# Editing a nanobody against the ribonuclease P protein component

Target, the ribonuclease P protein component of Pseudanabaena sp.: MLPNQNRLRRREDFAKVYAKGDRYRGTYLSLKILFDSNTTYTRIGIVVSKKVSKLAVTRNRFKRQLRAIFRQLLSQLKDGLQIVVTVTTVASKPNYQELGDDLKNILAKAKVLHGN

Starting nanobody, numbered sequentially along the chain: DVQLVESGGGLVQPGGSLRLSCAASGFDFDDDVMGWFRQAPGKEREFIGAIALLFGETFYAVSVKGRFTISRDNSKNTLYLQMNSLRPEDTAVYYCAAEDPSRDGRNPYDYWGQGTLVTVSS

The two are predicted to dock like this:
């Protein structure tokens, strides 16, 4: 489970990411990433469009899977990142490993991992 | 080719209301992020708010929260900014903007309209 201090929850914090964040696109995911020098906490917000599924249980499963992947990646992420993750519409539904691989590729391209 | 055209600006008294329109063409309106910005003379461009995802998730700057509302009509490919309780400090050129969904992008947004002037004055 992703810790509370690592969750992006306030609408005004989402607004900052949509105002100034850089966008990075993958196969299943799109990320907007903003660096905030005023905090050491990296925070993640997860959005799943109803176009991906109209069923709330399915959207919530995607959110849980992504939170679990981010929990495992936290120590590798640079500090102070404010990240909005959007699950995009796809012809086939990704499994947990496909989501994880897509996310890691995007994060590497964005140069937000330590040693990057 | 992406085009964004704002309209609906004009002169309005303090406390009044105005609705801006942004006609969009040349991209898929459903999953894109669009936003409204404004720029007063001699000031930096200010983010007003954005709309993302088909179901109309909206995000607003603190300065306009509760007074301005972003909406869209996908059948007309049009983004709206409803401005209520207008104040003299809302005087600015208002721009709509859109992201390019086909590529990575840096802020600011990839596409911008020409702007429409809003003047709030007695």
């Amino acid at each position: 489970m992703l810790p509370n201090q690592n969750r992006l929850r306030r609408r005004e914090d989402f607004a900052k990411v949509y105002a100034k964040g850089d966008r990075y696109r993958g196969t299943y995911l799109s990320l907007k990433i903003l660096f905030d020098s005023n905090t050491t906490y990296t925070r993640i917000g997860i959005v799943v469009s109803k176009k991906v599924s109209k069923l709330a249980v399915t959207r919530n499963r995607f959110k849980r899977q992504l939170r679990a992947i981010f929990r495992q990646l936290l120590s590798q992420l640079k500090d102070g990142l404010q990240i909005v993750v959007t699950v995009t519409t796809v012809a086939s539904k990704p499994n947990y490993q496909e989501l994880g691989d897509d996310l890691k590729n995007i994060l590497a391209k964005a140069k937000v991992l330590h040693g990057n | 080719d992406v085009q964004l055209v704002e309209s609906g600006g004009g002169l309005v008294q303090p406390g009044g209301s105005l609705r801006l329109s942004c006609a969009a063409s040349g991209f898929d309106f459903d999953d894109d992020v669009m936003g409204w910005f404004r720029q007063a003379p001699g000031k930096e461009r200010e983010f007003i708010g954005a709309i993302a995802l088909l179901f109309g998730e909206t995000f607003y700057a603190v300065s306009v929260k509760g007074r301005f509302t972003i909406s869209r009509d996908n059948s007309k490919n049009t983004l709206y900014l409803q401005m209520n309780s207008l104040r003299p400090e809302d005087t600015a050129v208002y721009y709509c903007a859109a992201e390019d969904p086909s590529r990575d992008g840096r802020n600011p947004y990839d596409y911008w309209g020409q702007g429409t002037l809003v003047t709030v004055s007695s």

The structures were modelled, and every verdict on binding was computed from them rather than measured.

## Step 1: Asp31Glu, Glu99Gln, Arg103Lys

Asp31Glu, Glu99Gln and Arg103Lys left predicted binding about level, so the start remained the incumbent. In CDR1, Glu31 preserved the salt bridge to target Lys51. In CDR3, neutral Gln99 replaced a salt bridge to target Lys32 with hydrogen bonds to that lysine and the target's Tyr18 backbone, while Lys103 lost a backbone hydrogen bond to target Arg23. The binder shifted, and gains may have offset losses.

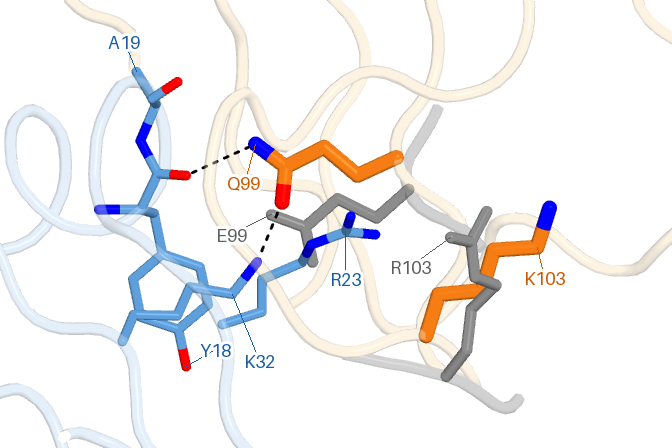
Glu99Gln and Arg103Lys near target Tyr18, Arg23 and Lys32, with old side chains gray, new ones orange and target residues blue. Dashes in these pictures mark polar contacts in a single prediction; the text goes by what most predictions agree on, which may be fewer bonds.

## Step 2: Leu53Trp, Arg103Lys, Gly105Ser

Leu53Trp, Arg103Lys and Gly105Ser gave a better predicted binder, which became the incumbent. The contacts did not explain why. Neither residue at CDR2 position 53 consistently reached the target, Ser105 kept glycine's backbone pairing with target Arg23, and Lys103 again gave up its hydrogen bond.

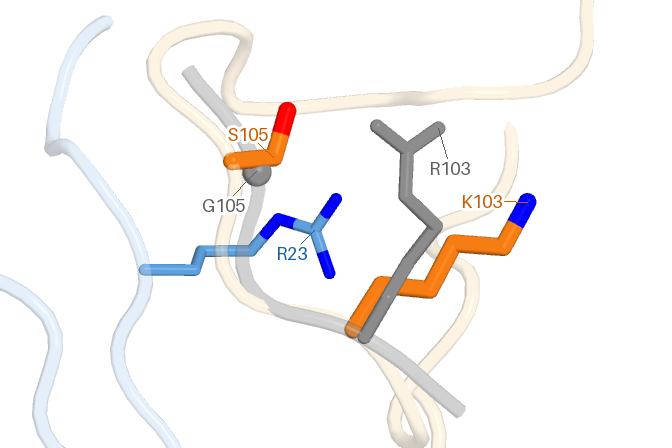
Gly105Ser and Arg103Lys beside target Arg23.

## Step 3: Leu54Glu

Leu54Glu made a slightly better predicted binder and was carried forward. This CDR2 leucine had rested against target Lys51. The glutamate found no lasting partner, but binder Asp31 regained its salt bridge to that lysine, so the benefit may have been indirect.

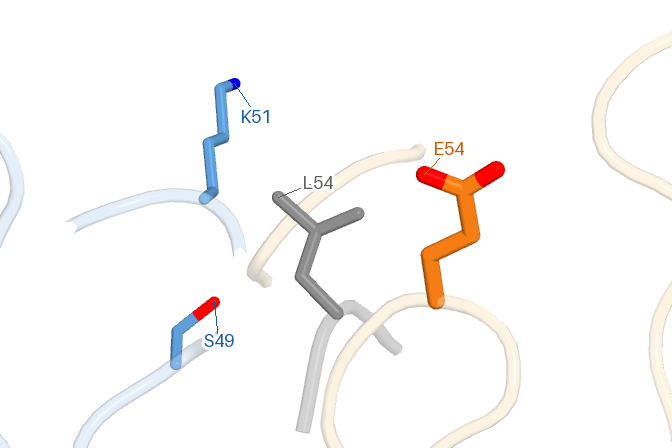
Leu54Glu near target Ser49 and Lys51.

## Step 4: Asp31Glu, Asp104Leu, Pro108Gln

With Asp31Glu, Asp104Leu and Pro108Gln, the design was a far poorer predicted binder and was dropped. In CDR3, Asp104 had lain against target Tyr24, hydrogen-bonded to the target's Arg25 backbone and formed a salt bridge with target Lys109. Leucine, whose side chain offers neither charge nor hydrogen bonding, lost all of this.

Glu31 kept its contacts, while Gln108 retained a backbone bond to target Arg23 but traded target Ala19 and Lys20 for Lys32. Binder Glu99 also lost its salt bridge to that Lys32. Removing Asp104 seemed the likeliest cause, though it was never tested alone.

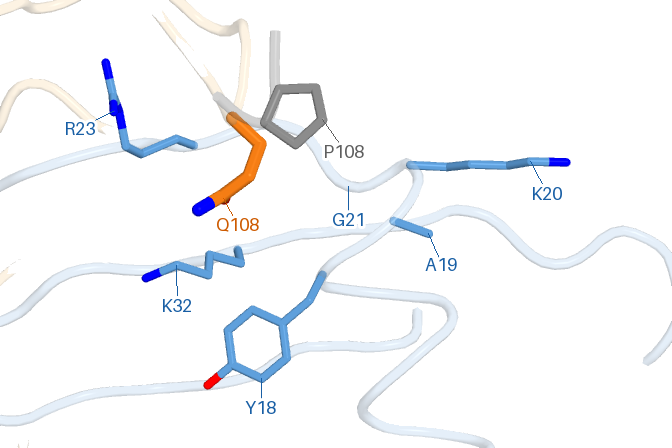
Pro108Gln among target Ala19, Lys20, Arg23 and Lys32.

## Step 5: Trp53Leu

Reverting with Trp53Leu made little difference to predicted binding, and Trp53 stayed. In the incumbent's model, tryptophan now touched target Val47, Ser49 and Thr86, but leucine reached the same residues. The large ring therefore appeared dispensable in this background.

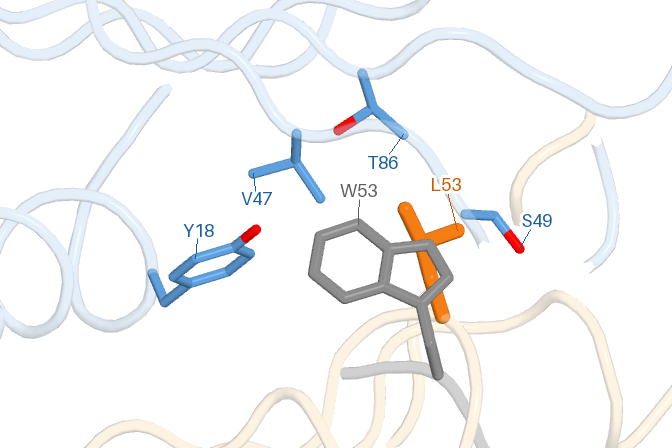
Trp53Leu beside target Val47, Ser49 and Thr86.

## Step 6: Ala52Ser, Glu57Ile, Thr58Ala

The CDR2 edits Ala52Ser, Glu57Ile and Thr58Ala produced a comparable predicted binder and were not kept. Ser52 met target Tyr18 as alanine had. Ile57 exchanged a salt bridge with target Arg11 for nonpolar contact with that arginine and target Ala15, while Ala58 lost a backbone hydrogen bond to the same arginine. The binder resettled, perhaps making up for lost polar bonds with new packing.

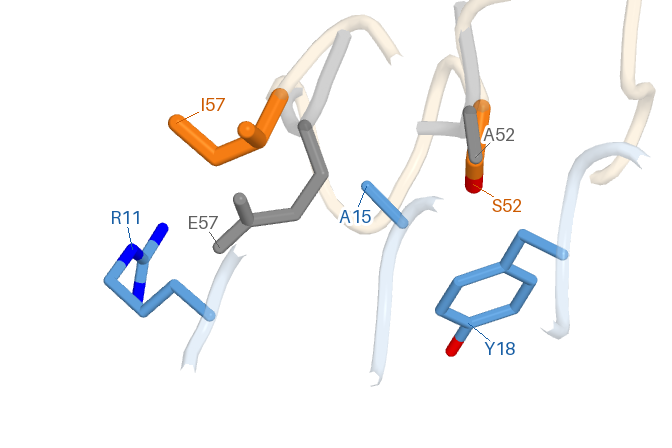
Glu57Ile and Ala52Ser near target Arg11, Ala15 and Tyr18, with the old binder overlaid on the new pose.

## Step 7: Ala52Ser, Glu57Ile, Lys103Arg

Combining Ala52Ser and Glu57Ile with Lys103Arg yielded a poorer predicted binder, so the incumbent stood. Arg103 recovered its backbone bond to target Arg23, and Ile57 lay against target Arg11, Ala15 and Tyr18. However, the binder moved, and the bonds from its positions 57 and 58 to target Arg11 disappeared. Step 6 had tolerated similar losses, so the contacts left this decline unexplained.

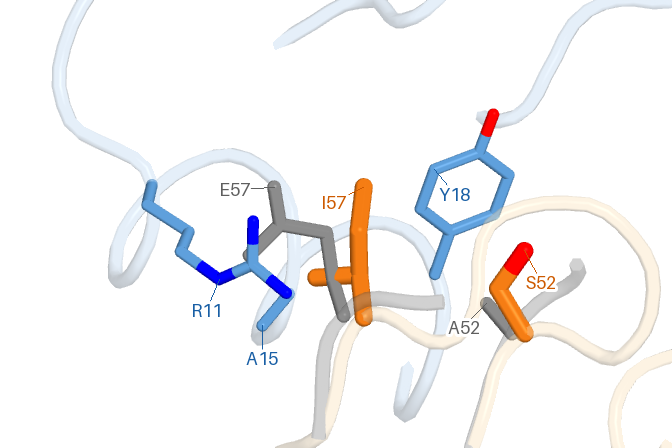
Glu57Ile and Ala52Ser beside target Arg11, Ala15 and Tyr18, with the old binder superposed on the new pose.

## Step 8: Glu57Leu, Phe59Tyr, Lys103Arg

Glu57Leu, Phe59Tyr and Lys103Arg gave a slightly better predicted binder and a new incumbent. Leu57 surrendered the salt bridge but covered target Arg11, Phe14, Ala15 and Tyr18, the patch that binder Phe59 had occupied. Tyr59 sat further along the target's helix, on Ala15, Lys16 and Ala19, and Arg103 restored its backbone bond to target Arg23.

Leucine suits a surface of alanine and aromatic rings, while tyrosine's hydroxyl tolerates a more polar edge. Broader coverage of the helix may have helped, but no edit could be credited individually.

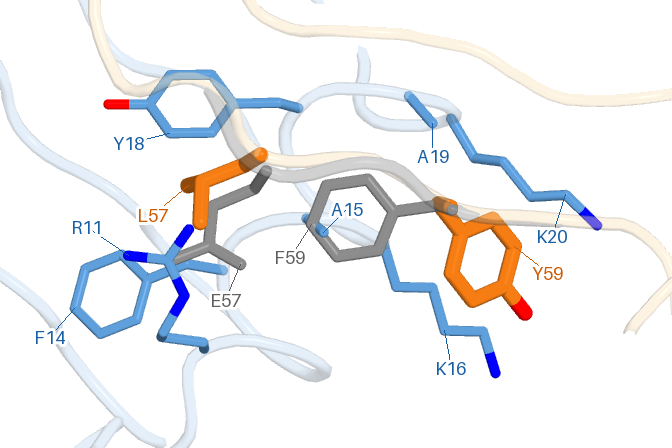
Phe59Tyr and Glu57Leu along target Arg11, Phe14, Ala15, Lys16, Tyr18 and Ala19, with the old binder overlaid on the new pose.

## Step 9: Ser105Gly

Predicted binding hardly changed with Ser105Gly, and serine was retained. Both residues bonded backbone to backbone with target Arg23. Such a bond needs no side chain, which probably explained the tolerance.

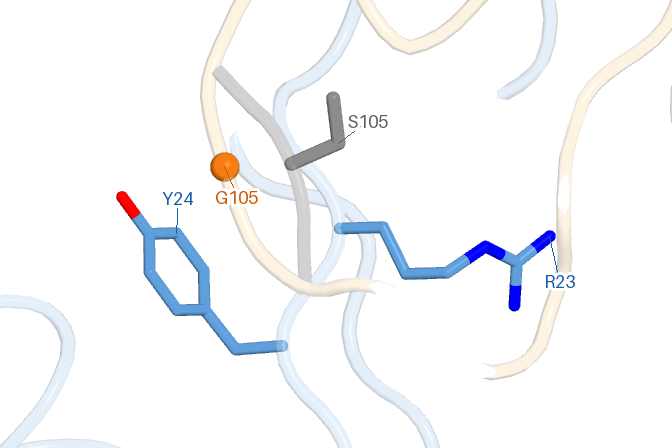
Ser105Gly beside target Arg23 and Tyr24.

## Step 10: Ala52Trp

The Ala52Trp variant was neither a better nor a poorer predicted binder and was set aside. Tryptophan reached beyond target Tyr18 to Val47, Val84 and Thr86, but the binder's framework Phe47 lost contact with target Ala19 and Lys20. The extra bulk apparently gained one surface at the expense of another.

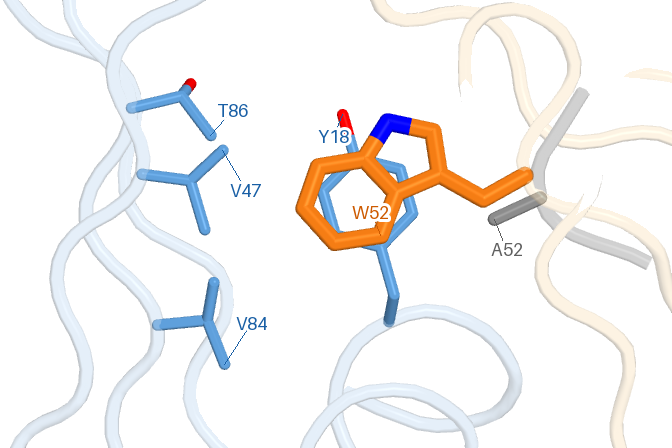
Ala52Trp among target Tyr18, Val47, Val84 and Thr86.

## Step 11: Ala52Ser, Leu57Arg, Tyr59Phe

Ala52Ser, Leu57Arg and Tyr59Phe roughly matched the incumbent's predicted binding without displacing it. Ser52 stayed against target Tyr18. Arg57 left the helical patch and approached target Lys63, a potentially repulsive neighbour. As the binder repositioned, Phe59 covered target Phe14, Ala15 and Tyr18, possibly compensating for the missing leucine.

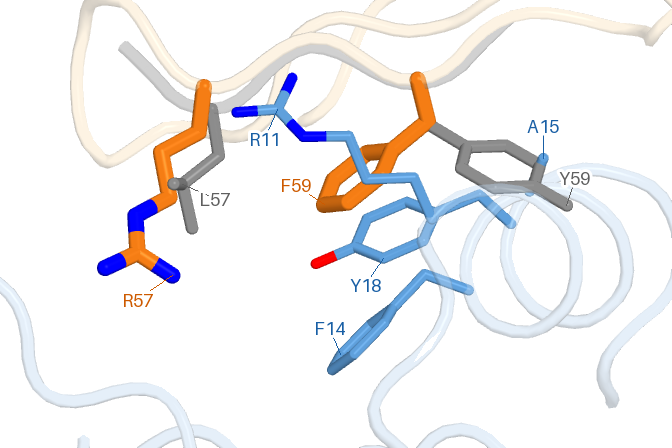
Tyr59Phe and Leu57Arg near target Arg11, Phe14, Ala15 and Tyr18, with the old binder superposed on the new pose.

## Step 12: Arg106Met

Arg106Met gave an equivalent predicted binder and was not adopted. The CDR3 arginine had leaned on target Asp22 without forming a salt bridge, whereas methionine only grazed target Asp22 and Tyr24. Positive charge here seemed to contribute little.

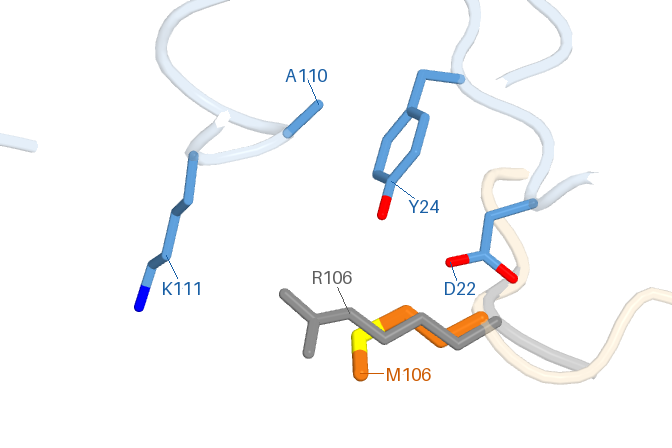
Arg106Met near target Asp22 and Tyr24.

## Step 13: Arg106Tyr

Arg106Tyr also left predicted binding about the same, so arginine remained. The ring settled against target Tyr24 instead of Asp22. Together with the methionine result, this suggested a permissive position.

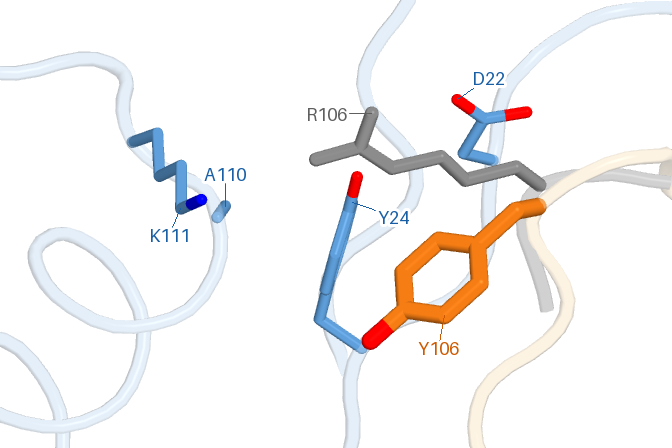
Arg106Tyr near target Asp22 and Tyr24.

## Step 14: Phe55Leu

Phe55Leu resulted in a similar predicted binder, and the incumbent held. Either side chain at this CDR2 position contacted target Tyr18 and Val47, suggesting that hydrophobic bulk served as well as an aromatic ring.

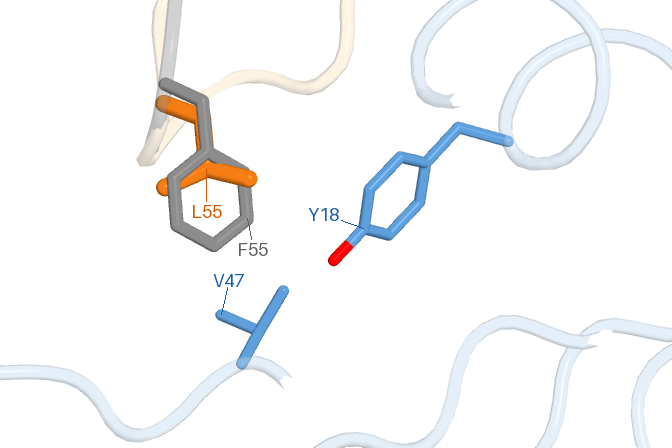
Phe55Leu beside target Tyr18 and Val47.

## Step 15: Asp28Thr, Leu57Ala, Tyr59Phe

Asp28Thr, Leu57Ala and Tyr59Phe brought no clear change in predicted binding and were not kept. CDR1 position 28 had no stable partner before or after. Little Ala57 merely brushed target Arg11, but the binder shifted and Phe59 took over target Arg11, Phe14, Ala15 and Tyr18. As in step 11, phenylalanine appeared to fill the space that leucine vacated.

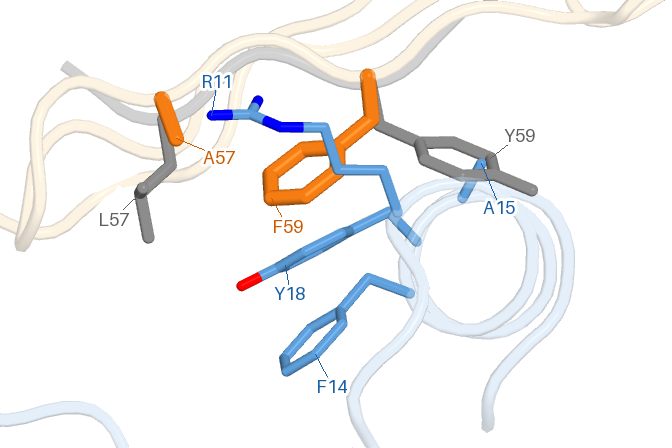
Tyr59Phe and Leu57Ala near target Arg11, Phe14, Ala15 and Tyr18, with the old binder overlaid on the new pose.

## The final design and what the predictions favored

The best design came from step 8 and differed from the start by Leu53Trp, Leu54Glu, Glu57Leu, Phe59Tyr and Gly105Ser. It was a far better predicted binder than the start, with an interface modelled at moderate confidence.

Final nanobody: DVQLVESGGGLVQPGGSLRLSCAASGFDFDDDVMGWFRQAPGKEREFIGAIAWEFGLTYYAVSVKGRFTISRDNSKNTLYLQMNSLRPEDTAVYYCAAEDPSRDSRNPYDYWGQGTLVTVSS

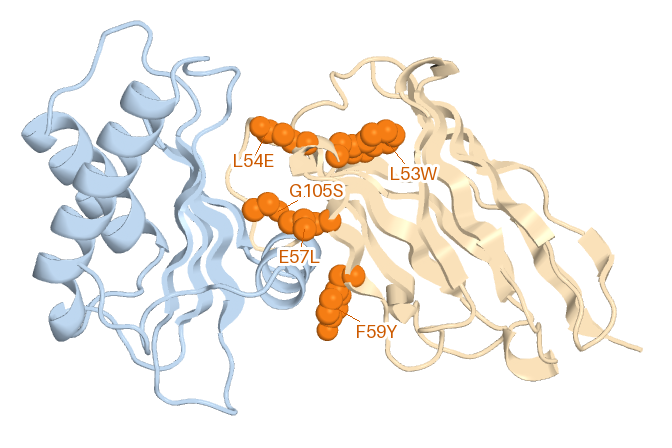
The final complex, with the target pale blue, the binder pale orange and side chains that differ from the start as orange spheres.

The predictions favored a CDR3 whose backbone hydrogen-bonded to target Arg23 and Arg25, with acidic side chains meeting nearby positive charges. Binder Asp104 paired with target Lys109, binder Glu99 with target Arg23 and Lys32, and binder Asp110 with target Arg23. Asp104 looked the most important to preserve, whereas a variant carrying glutamine at 99 held level.

They also favored nonpolar coverage of the target's helix around Phe14, Ala15, Tyr18 and Ala19. Binder Val33, Phe47, Ala50, Ala52 and a hydrophobic residue at 55 supplied it, along with either Leu57 plus Tyr59 or a phenylalanine at 59. Binder positions 52, 53, 105 and 106 tolerated the single edits tried, and glutamate slightly outdid leucine at 54. The choices to avoid, both inferred from combined edits, were a hydrophobic replacement for Asp104 and the pairing of Ser52 and Ile57 alongside Thr58 and Arg103.